# Building a nanobody interface around W28 of PhoU

## The exposed tryptophan

The most distinctive feature of this site is a tryptophan, W28, on a helical face of the target. The target is PhoU, the phosphate-specific transport system accessory protein, from Sphingomonadaceae. Around W28 lie small and greasy residues (L24, G27, S31, L32, V141), with charged ones at the edges: E25, D36, R61, E65 and K142.

The target sequence is: MNGDAKHTVTAFDDELEALRANILELGWRTSLAMTDAISALENRDQALARQVVTADRETDRLAAEVEAAAVNIIARRAPMADDLRVLVSAIKIAALLERTADYAKNIARRVPSITAKFPKKLRMVIGEMNDAAQAMLSDVVKAYAEADVALANEVCVRDDAVDDMHEALTAMLIEFMIESPDQISQAAHLLFVSKHLERIGDQATNIAEMVSYMATGEQPRIRDTGPDRLAA

The binder is a nanobody, numbered sequentially along its chain. The starting sequence is: EVKLVESGGGLVQPGGSLRLSCAASGSIRPFFPMGWYRQTPGKQRDLVADINYFGITNYGDSVKGRFTISRDNTKNTVYLQMNSLKPEDTAVYYCYGRQGKELEYWGQGTQVTVSS

Folding the sequences together gives this model.
Amino acid sequence: MNGDAKHTVTAFDDELEALRANILELGWRTSLAMTDAISALENRDQALARQVVTADRETDRLAAEVEAAAVNIIARRAPMADDLRVLVSAIKIAALLERTADYAKNIARRVPSITAKFPKKLRMVIGEMNDAAQAMLSDVVKAYAEADVALANEVCVRDDAVDDMHEALTAMLIEFMIESPDQISQAAHLLFVSKHLERIGDQATNIAEMVSYMATGEQPRIRDTGPDRLAA
Amino acid sequence: EVKLVESGGGLVQPGGSLRLSCAASGSIRPFFPMGWYRQTPGKQRDLVADINYFGITNYGDSVKGRFTISRDNTKNTVYLQMNSLKPEDTAVYYCYGRQGKELEYWGQGTQVTVSS
């Protein structure tokens, strides 16, 4: 019996599991960045905001590590179509998670521009948007790990709620600017925060479509074609 | 200060059920994995079950199919439903959780005894 063939199959499975573990860690670090960025914004905590920005180095490193590992596996093992889809999906999902963490970093970068405590109603909607986006991210990472297409499809439906909250918050911020013209600058920054949260929802749906591609082979539809047009 | 507090241990007859819970206090940051290890006298701690932030579960071979782990991220709480308990499940059950690679926390443990 050929021990090399059995070892090779086991080694490939171990490599795929290591890749999956790194994507799960990247997802968790992204969720942490979102939590900390919003907390820093609400509390005007510039030190926490700087920690979010600094921690992005580790998310960048981990995403690059996933890409390098996946490319190396492809080059060494010439995987069949199903396994190739898993590896290609891993590269794309890692990039989408890193981009999601970049949006959280961009939220943190606006913290110094929030010079006064903004109204409770605005804080509540921002918190609700973040909670919704976090739940979408959490579910889509789980859908990736379990190849759960039904859960991935459910995540795509929930993006409408984030989009609706963005529209509502936009209207509330315009009203706030009219009522408090001396605070227009920080209200504009909060509008960018709202857009960043909406973009995070978009990334979650893009990841969900990659999960479906990984499981079924059907071409994904990527919704976010112009990221960073509003990034400062 | 972060603390993990277990509850729900006790004495139960074979075939019975217990539900353990472990609540994290002193931290609003999510734990990546939370879960349970158990230790019988003279043996090392063995994994019973863990669950990560995304709800992905891992079970020890001897409890798979009988135990169910779940978590509530809003409460930073993990639950272990233990069904079809056997005398071999008698142990001290420890909650654990991790916040990154460097911040690991353990509870004080709760005794589970399965005997007639």
């Amino acid at each position: 019996m050929n021990g090399d063939a059995k070892h090779t199959v086991t080694a490939f499975d171990d490599e795929l599991e290591a890749l999956r573990a790194n994507i799960l860690e990247l997802g968790w670090r992204t969720s942490l960045a979102m939590t900390d960025a919003i907390s820093a914004l609400e509390n005007r905590d510039q030190a926490l905001a700087r920690q979010v920005v600094t921690a992005d180095r580790e998310t960048d490193r981990l995403a690059a590590e996933v890409e390098a590992a996946a490319v190396n596996i492809i080059a060494r093992r010439a995987p069949m179509a199903d396994d190739l889809r898993v590896l290609v999906s891993a590269i794309k999902i890692a990039a989408l998670l890193e981009r999601t963490a970049d949006y959280a970093k961009n939220i943190a970068r606006r913290v110094p521009s929030i010079t006064a405590k903004f109204p409770k109603k605005l804080r509540m909607v921002i918190g609700e948007m973040n909670d919704a986006a976090q739940a979408m991210l959490s579910d889509v990472v789980k859908a990736y790990a379990e190849a759960d297409v039904a859960l991935a499809n459910e995540v795509c439906v929930r993006d409408d709620a984030v989009d609706d909250m963005h529209e509502a918050l936009t209207a509330m911020l315009i009203e706030f600017m009219i009522e408090s013209p001396d605070q227009i600058s920080q209200a504009a920054h909060l509008l960018f925060v709202s857009k960043h949260l909406e973009r995070i929802g978009d990334q979650a749906t893009n990841i969900a479509e990659m999960v479906s591609y990984m499981a079924t082979g059907e071409q994904p539809r990527i919704r976010d074609t112009g990221p960073d047009r509003l990034a400062a | 200060e972060v603390k993990l507090v277990e509850s729900g241990g006790g004495l139960v007859q074979p075939g019975g059920s217990l539900r353990l819970s472990c609540a994290a206090s002193g931290s609003i940051r999510p734990f990546f994995p939370m879960g349970w290890y158990r230790q019988t006298p003279g043996k090392q701690r063995d994994l019973v079950a863990d669950i990560n932030y995304f709800g992905i579960t891992n079970y020890g071979d001897s409890v798979k199919g009988r135990f169910t782990i779940s978590r509530d991220n809003t409460k930073n709480t993990v639950y272990l439903q233990m069904n079809s308990l056997k005398p071999e499940d008698t142990a001290v059950y420890y909650c654990y959780g991790r916040q990154g690679k460097e911040l690991e926390y353990w509870g004080q443990g709760t005794q589970v005894t399965v005997s007639s």

In the starting model, all three binding loops (CDR1, CDR2 and CDR3) approach this face. The binder's F32, Y53 and F54 gather on the target's W28, R29 pairs with D36, and I56 lies against L24, K142 and A145. Binder K101 sits near the target's R61, another positive charge.

Both the structures and the binding outcomes here are computed, and no experiment has yet tested them. Each design is compared with the parent sequence, the best so far, and replaces it only by scoring above it.

## CDR1 beside D36, CDR2 over W28

The first design changes two CDR1 residues, R29→E/F32→S. Computed binding goes down, and the parent sequence stays. In the parent, R29 rests on the target's L32 and forms a salt bridge with D36, while F32 covers L24 and W28. The model places neither new side chain reliably. A likely reason is charge: E29 would bring a negative group towards the negative D36.

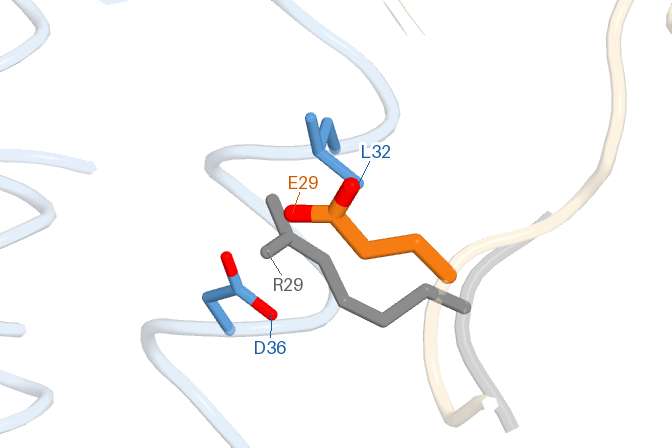
Close-up of R29→E laid onto the earlier design's pose, with the old side chain gray, the new one orange, and target residues L32 and D36 blue. Dashes in these pictures mark polar contacts in a single prediction; the description keeps to bonds found in a majority of the models.

Next comes a CDR2 pair, F54→Y/G55→W. It scores below the parent sequence, which is kept. F54 lies against G27, W28, S138 and V141 of the target, whereas G55 has no lasting contact. Neither new residue settles into a trustworthy position. The hydroxyl that tyrosine adds may be unwelcome in F54's mostly nonpolar surroundings, but the bulky W55 arrives with it, so the two effects cannot be separated.

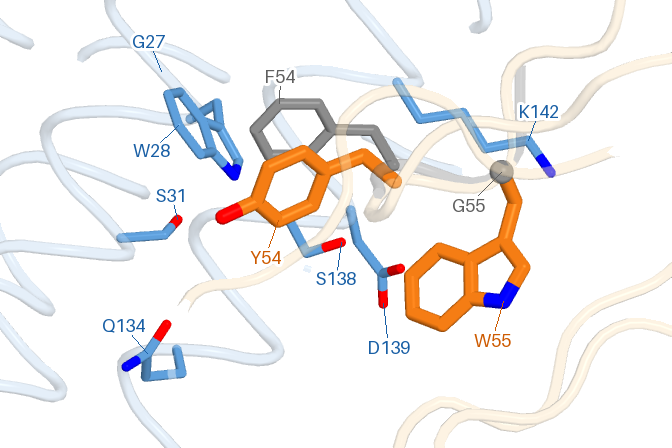
Close-up of F54→Y/G55→W laid onto the earlier design's pose, with target residues G27, W28, S31, Q134, S138, D139 and K142.

## All three loops around the tryptophan

One replacement per loop follows: F31→L/G55→H/K101→G. Together they are expected to hurt binding, and the parent sequence is unchanged. The contacts at stake are thin. F31 only grazes the target's W28, G55 touches nothing consistently, and K101 faces the like-charged R61. With the new residues poorly defined in the model, these contacts do not explain the drop.

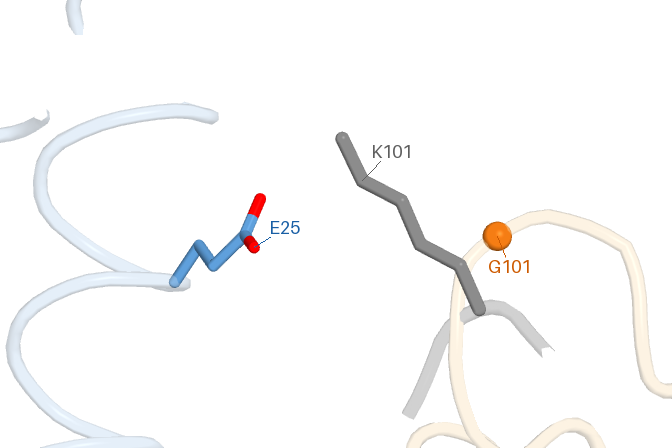
Close-up of K101→G, with target residue E25.

The design R29→N/F32→L/I56→V is computed to be unfavorable, so nothing is carried forward. It alters the residue paired with the target's D36, one of those covering W28, and the one lying on L24, K142 and A145. None of the three has a dependable modelled position afterwards. Asparagine is uncharged and cannot replace arginine's salt bridge, which may contribute; the separate effects of L32 and V56 remain unknown.

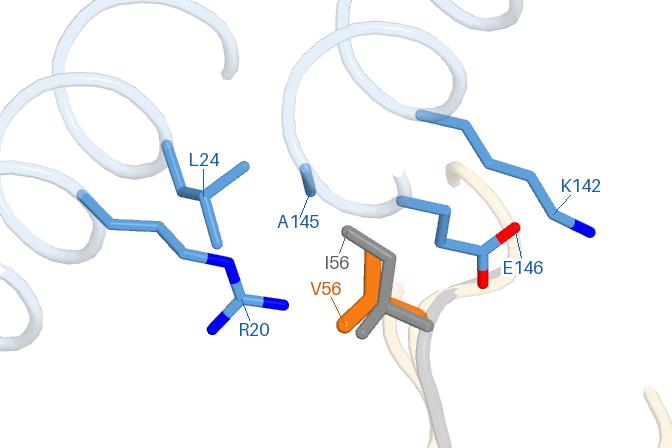
Close-up of I56→V laid onto the earlier design's pose, with target residues R20, L24, K142, A145 and E146.

With Y53→S/G100→L/K101→A, computed binding again goes down and the parent sequence holds. Y53 spreads over W28 and S31 of the target, G100 just brushes W28, and K101 is near R61. The model is unsure where all three new side chains go. Serine has no aromatic ring to lay against the tryptophan, a plausible part of the loss.

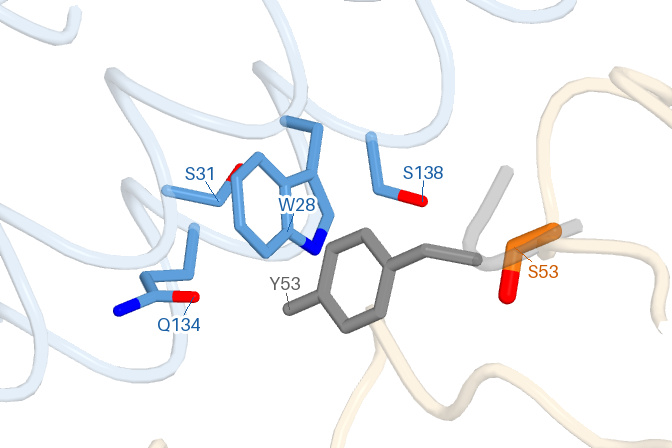
Close-up of Y53→S, with target residues W28, S31, Q134 and S138.

A design confined to CDR2, Y53→D/F54→A/I56→V, also scores below the parent sequence, which remains in place. The originals cover a continuous stretch of the target, from L24, G27 and W28 across to S138, V141, K142 and A145. No replacement is modelled there with confidence. Two aromatic rings disappear at once, which probably costs nonpolar contact, though the design does not show which position matters most.

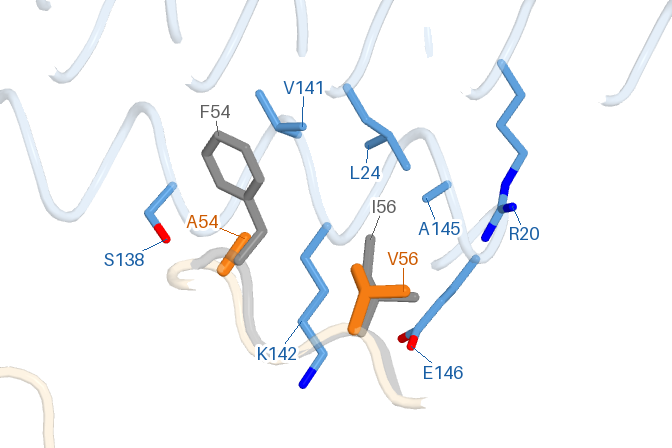
Close-up of F54→A/I56→V laid onto the earlier design's pose, with target residues R20, L24, S138, V141, K142, A145 and E146.

## The charged rim: E25, R61, E65 and K142

Another design touches each loop once, F32→L/G55→D/K101→R. Computed binding goes up by a large margin, and all three replacements enter the parent sequence. L32 now rests on the target's E25 and W28, having given up L24. The backbone of D55 hydrogen-bonds to K142. R101 lies against E25, bonds to it through its backbone and forms a salt bridge with E65, while still near R61. The new pairing of opposite charges at E65 is a reasonable contributor, but the three changes are not tested apart.

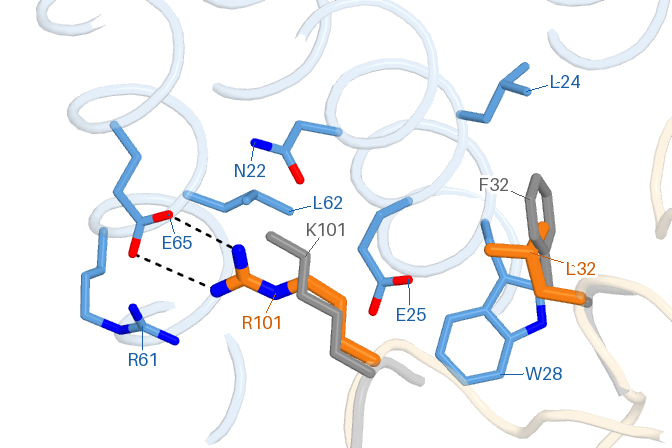
Close-up of K101→R/F32→L, the old binder laid onto the new pose, with target residues N22, L24, E25, W28, R61, L62 and E65.

From this new parent, R29→H/Y53→F/Q99→L scores far below, and none of it is kept. The parent has R29 bridged to the target's D36, with Y53 and Q99 both against W28. The replacements have no reliable modelled placement. All three are fairly conservative, and the contacts do not explain so steep a fall.

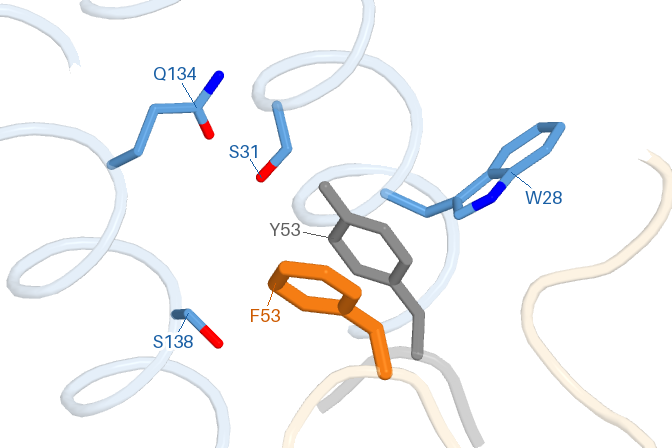
Close-up of Y53→F laid onto the earlier design's pose, with target residues W28, S31, Q134 and S138.

A close relative, R29→H/R98→K/Q99→L, keeps Y53 and is likewise expected to hurt badly. The parent sequence stays as it was. R98 merely skims the target's E25 and lysine preserves its positive charge, while R29 and Q99 have the same partners as before, D36 and W28. Again the new side chains are not confidently placed, and the cause stays open.

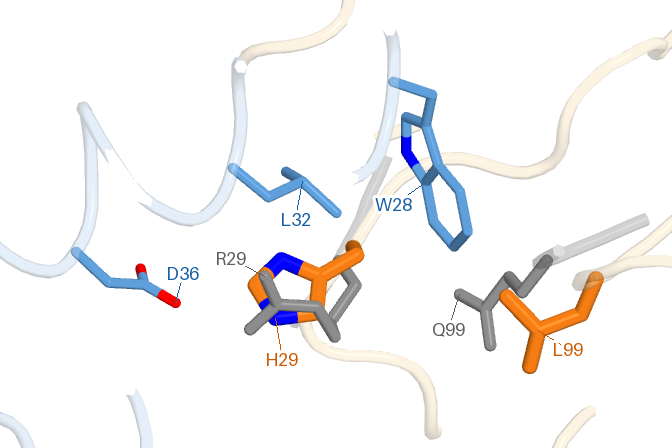
Close-up of R29→H/Q99→L, with target residues W28, L32 and D36.

## Position 33 and the ring at position 53

The pair P33→L/Y53→F is computed to be favorable, a plain gain, and both replacements join the parent sequence. Residue 33 has no consistent contact with the target before or after. F53 keeps the tyrosine's place on W28 and S31 without its hydroxyl, so the aromatic surface is retained. Elsewhere, R101 loses its backbone hydrogen bond to the target's E25 but gains a salt bridge with the same residue. That charge pairing may help, though how P33→L contributes is unclear.

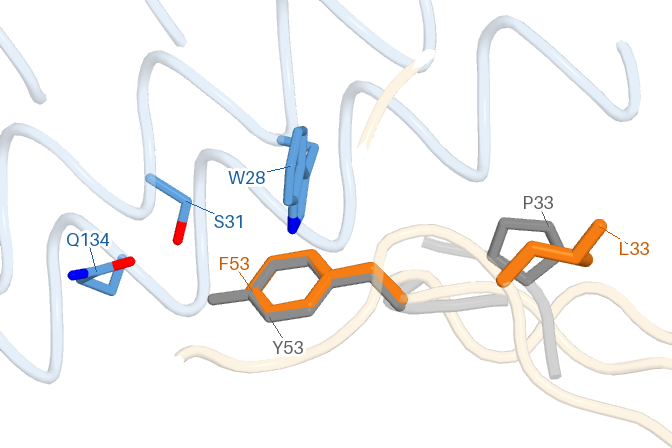
Close-up of Y53→F/P33→L, with target residues W28, S31 and Q134.

Both CDR2 rings are then exchanged in F53→M/F54→L/G100→K. Computed binding goes down sharply, and the parent sequence is retained. F53 had covered W28 and S31 of the target; F54 had reached L24, G27, W28, S138 and V141; G100 had only slight contact with E25 and W28. The new positions are uncertain. Methionine and leucine are nonpolar but not aromatic, which suggests that greasiness alone may not replace the rings, although K100 could also be at fault.

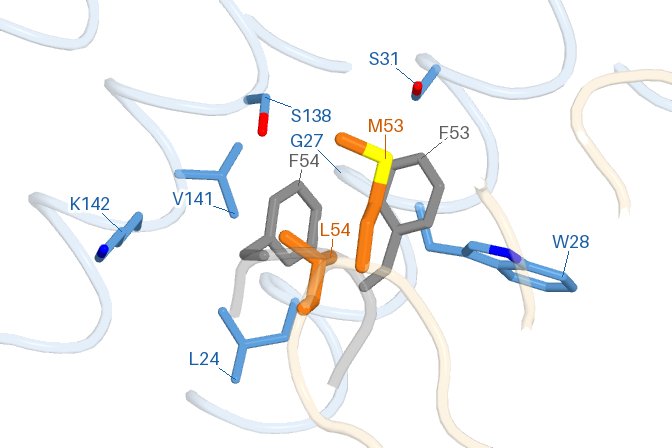
Close-up of F54→L/F53→M, with target residues L24, G27, W28, S31, S138, V141 and K142.

## Revisiting CDR1 and the base of CDR3

The design R29→K/L32→Y/I56→Y scores far below the parent sequence, which stands. K29 keeps the positive charge that R29 offers to the target's D36, so loss of charge is not the answer. L32 had rested on E25 and W28, and I56 on K142; no new side chain is clearly placed. Tyrosine is bulkier than either residue it replaces and may crowd these spots, but the starting design held a phenylalanine at 32, so size there is not decisive.

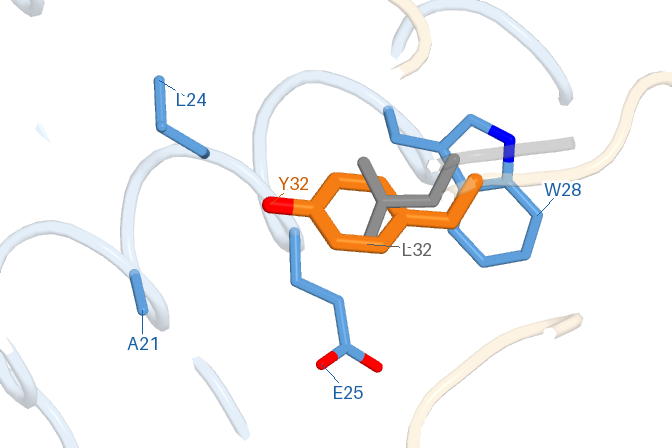
Close-up of L32→Y, with target residues A21, L24, E25 and W28.

The trio R29→H/R98→K/Q99→L now returns on a parent carrying L33 and F53. This time it scores above the parent, and all three replacements are adopted. H29 still touches the target's L32 and adds a hydrogen bond to D36 in place of the salt bridge. L99 keeps Q99's spot on W28, and K98 remains free of steady contact. R101 gains a hydrogen bond to N22 and a backbone one to E25, which may help. The contacts do not reveal why the same trio fares so differently on the two parents.

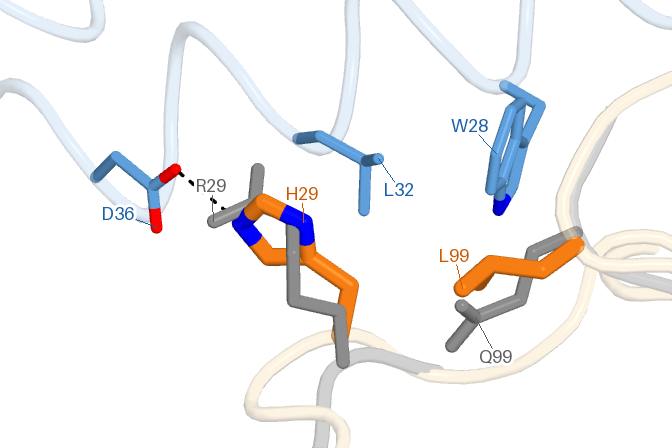
Close-up of R29→H/Q99→L, with target residues W28, L32 and D36.

## The edge of CDR2 and position 103

With D55→G/L103→A, computed binding is essentially unchanged, and the parent sequence is kept. Residue 55 has only a marginal touch on the target's K142 with either side chain, and residue 103 has no stable contact either way. Little changes at the interface, in keeping with the flat result.

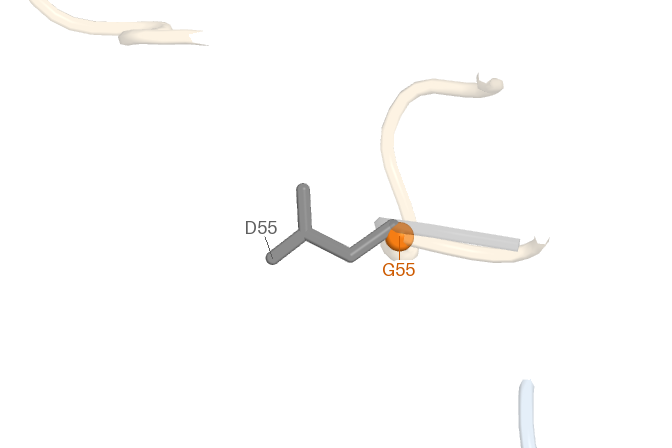
Close-up of D55→G, with no target residue close enough to be drawn.

## What this target wants from a binder

The best design overall therefore carries R29→H, F32→L, P33→L, Y53→F, G55→D, R98→K, Q99→L and K101→R, and is computed to bind far better than the start. Its sequence is: EVKLVESGGGLVQPGGSLRLSCAASGSIHPFLLMGWYRQTPGKQRDLVADINFFDITNYGDSVKGRFTISRDNTKNTVYLQMNSLKPEDTAVYYCYGKLGRELEYWGQGTQVTVSS

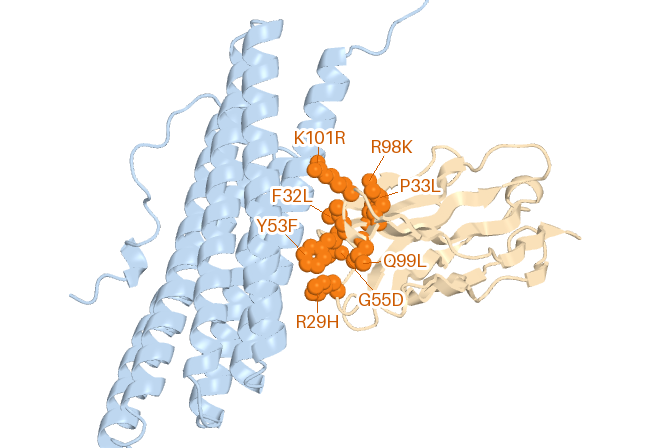
The whole final complex, target pale blue and binder pale orange, with the side chains that differ from the start as orange spheres.

The predictions favor a binder that covers the target's W28 with nonpolar side chains from all three loops. Positions 53 and 54 carry the center. Phenylalanine serves at both in the final model, while every non-aromatic residue tried there came with a loss, always alongside other changes. L32 and L99 add contact with W28, but leucine at either position also appears in designs that score poorly, so its value seems to depend on the rest of the sequence.

At the rim, the predictions favor a positive side chain at 101, where arginine can reach N22, E25 and E65; glycine and alanine there accompany losses. Position 29 should suit the acidic D36. Arginine and histidine both can, while glutamate is best avoided. Isoleucine at 56 is the cautious choice, since valine and tyrosine appear only in weaker-scoring designs. Position 55 seems tolerant of glycine or aspartate, with tryptophan and histidine less promising.

Finally, residues should be judged in context: the trio at 29, 98 and 99 is predicted to hurt on one parent and help on another.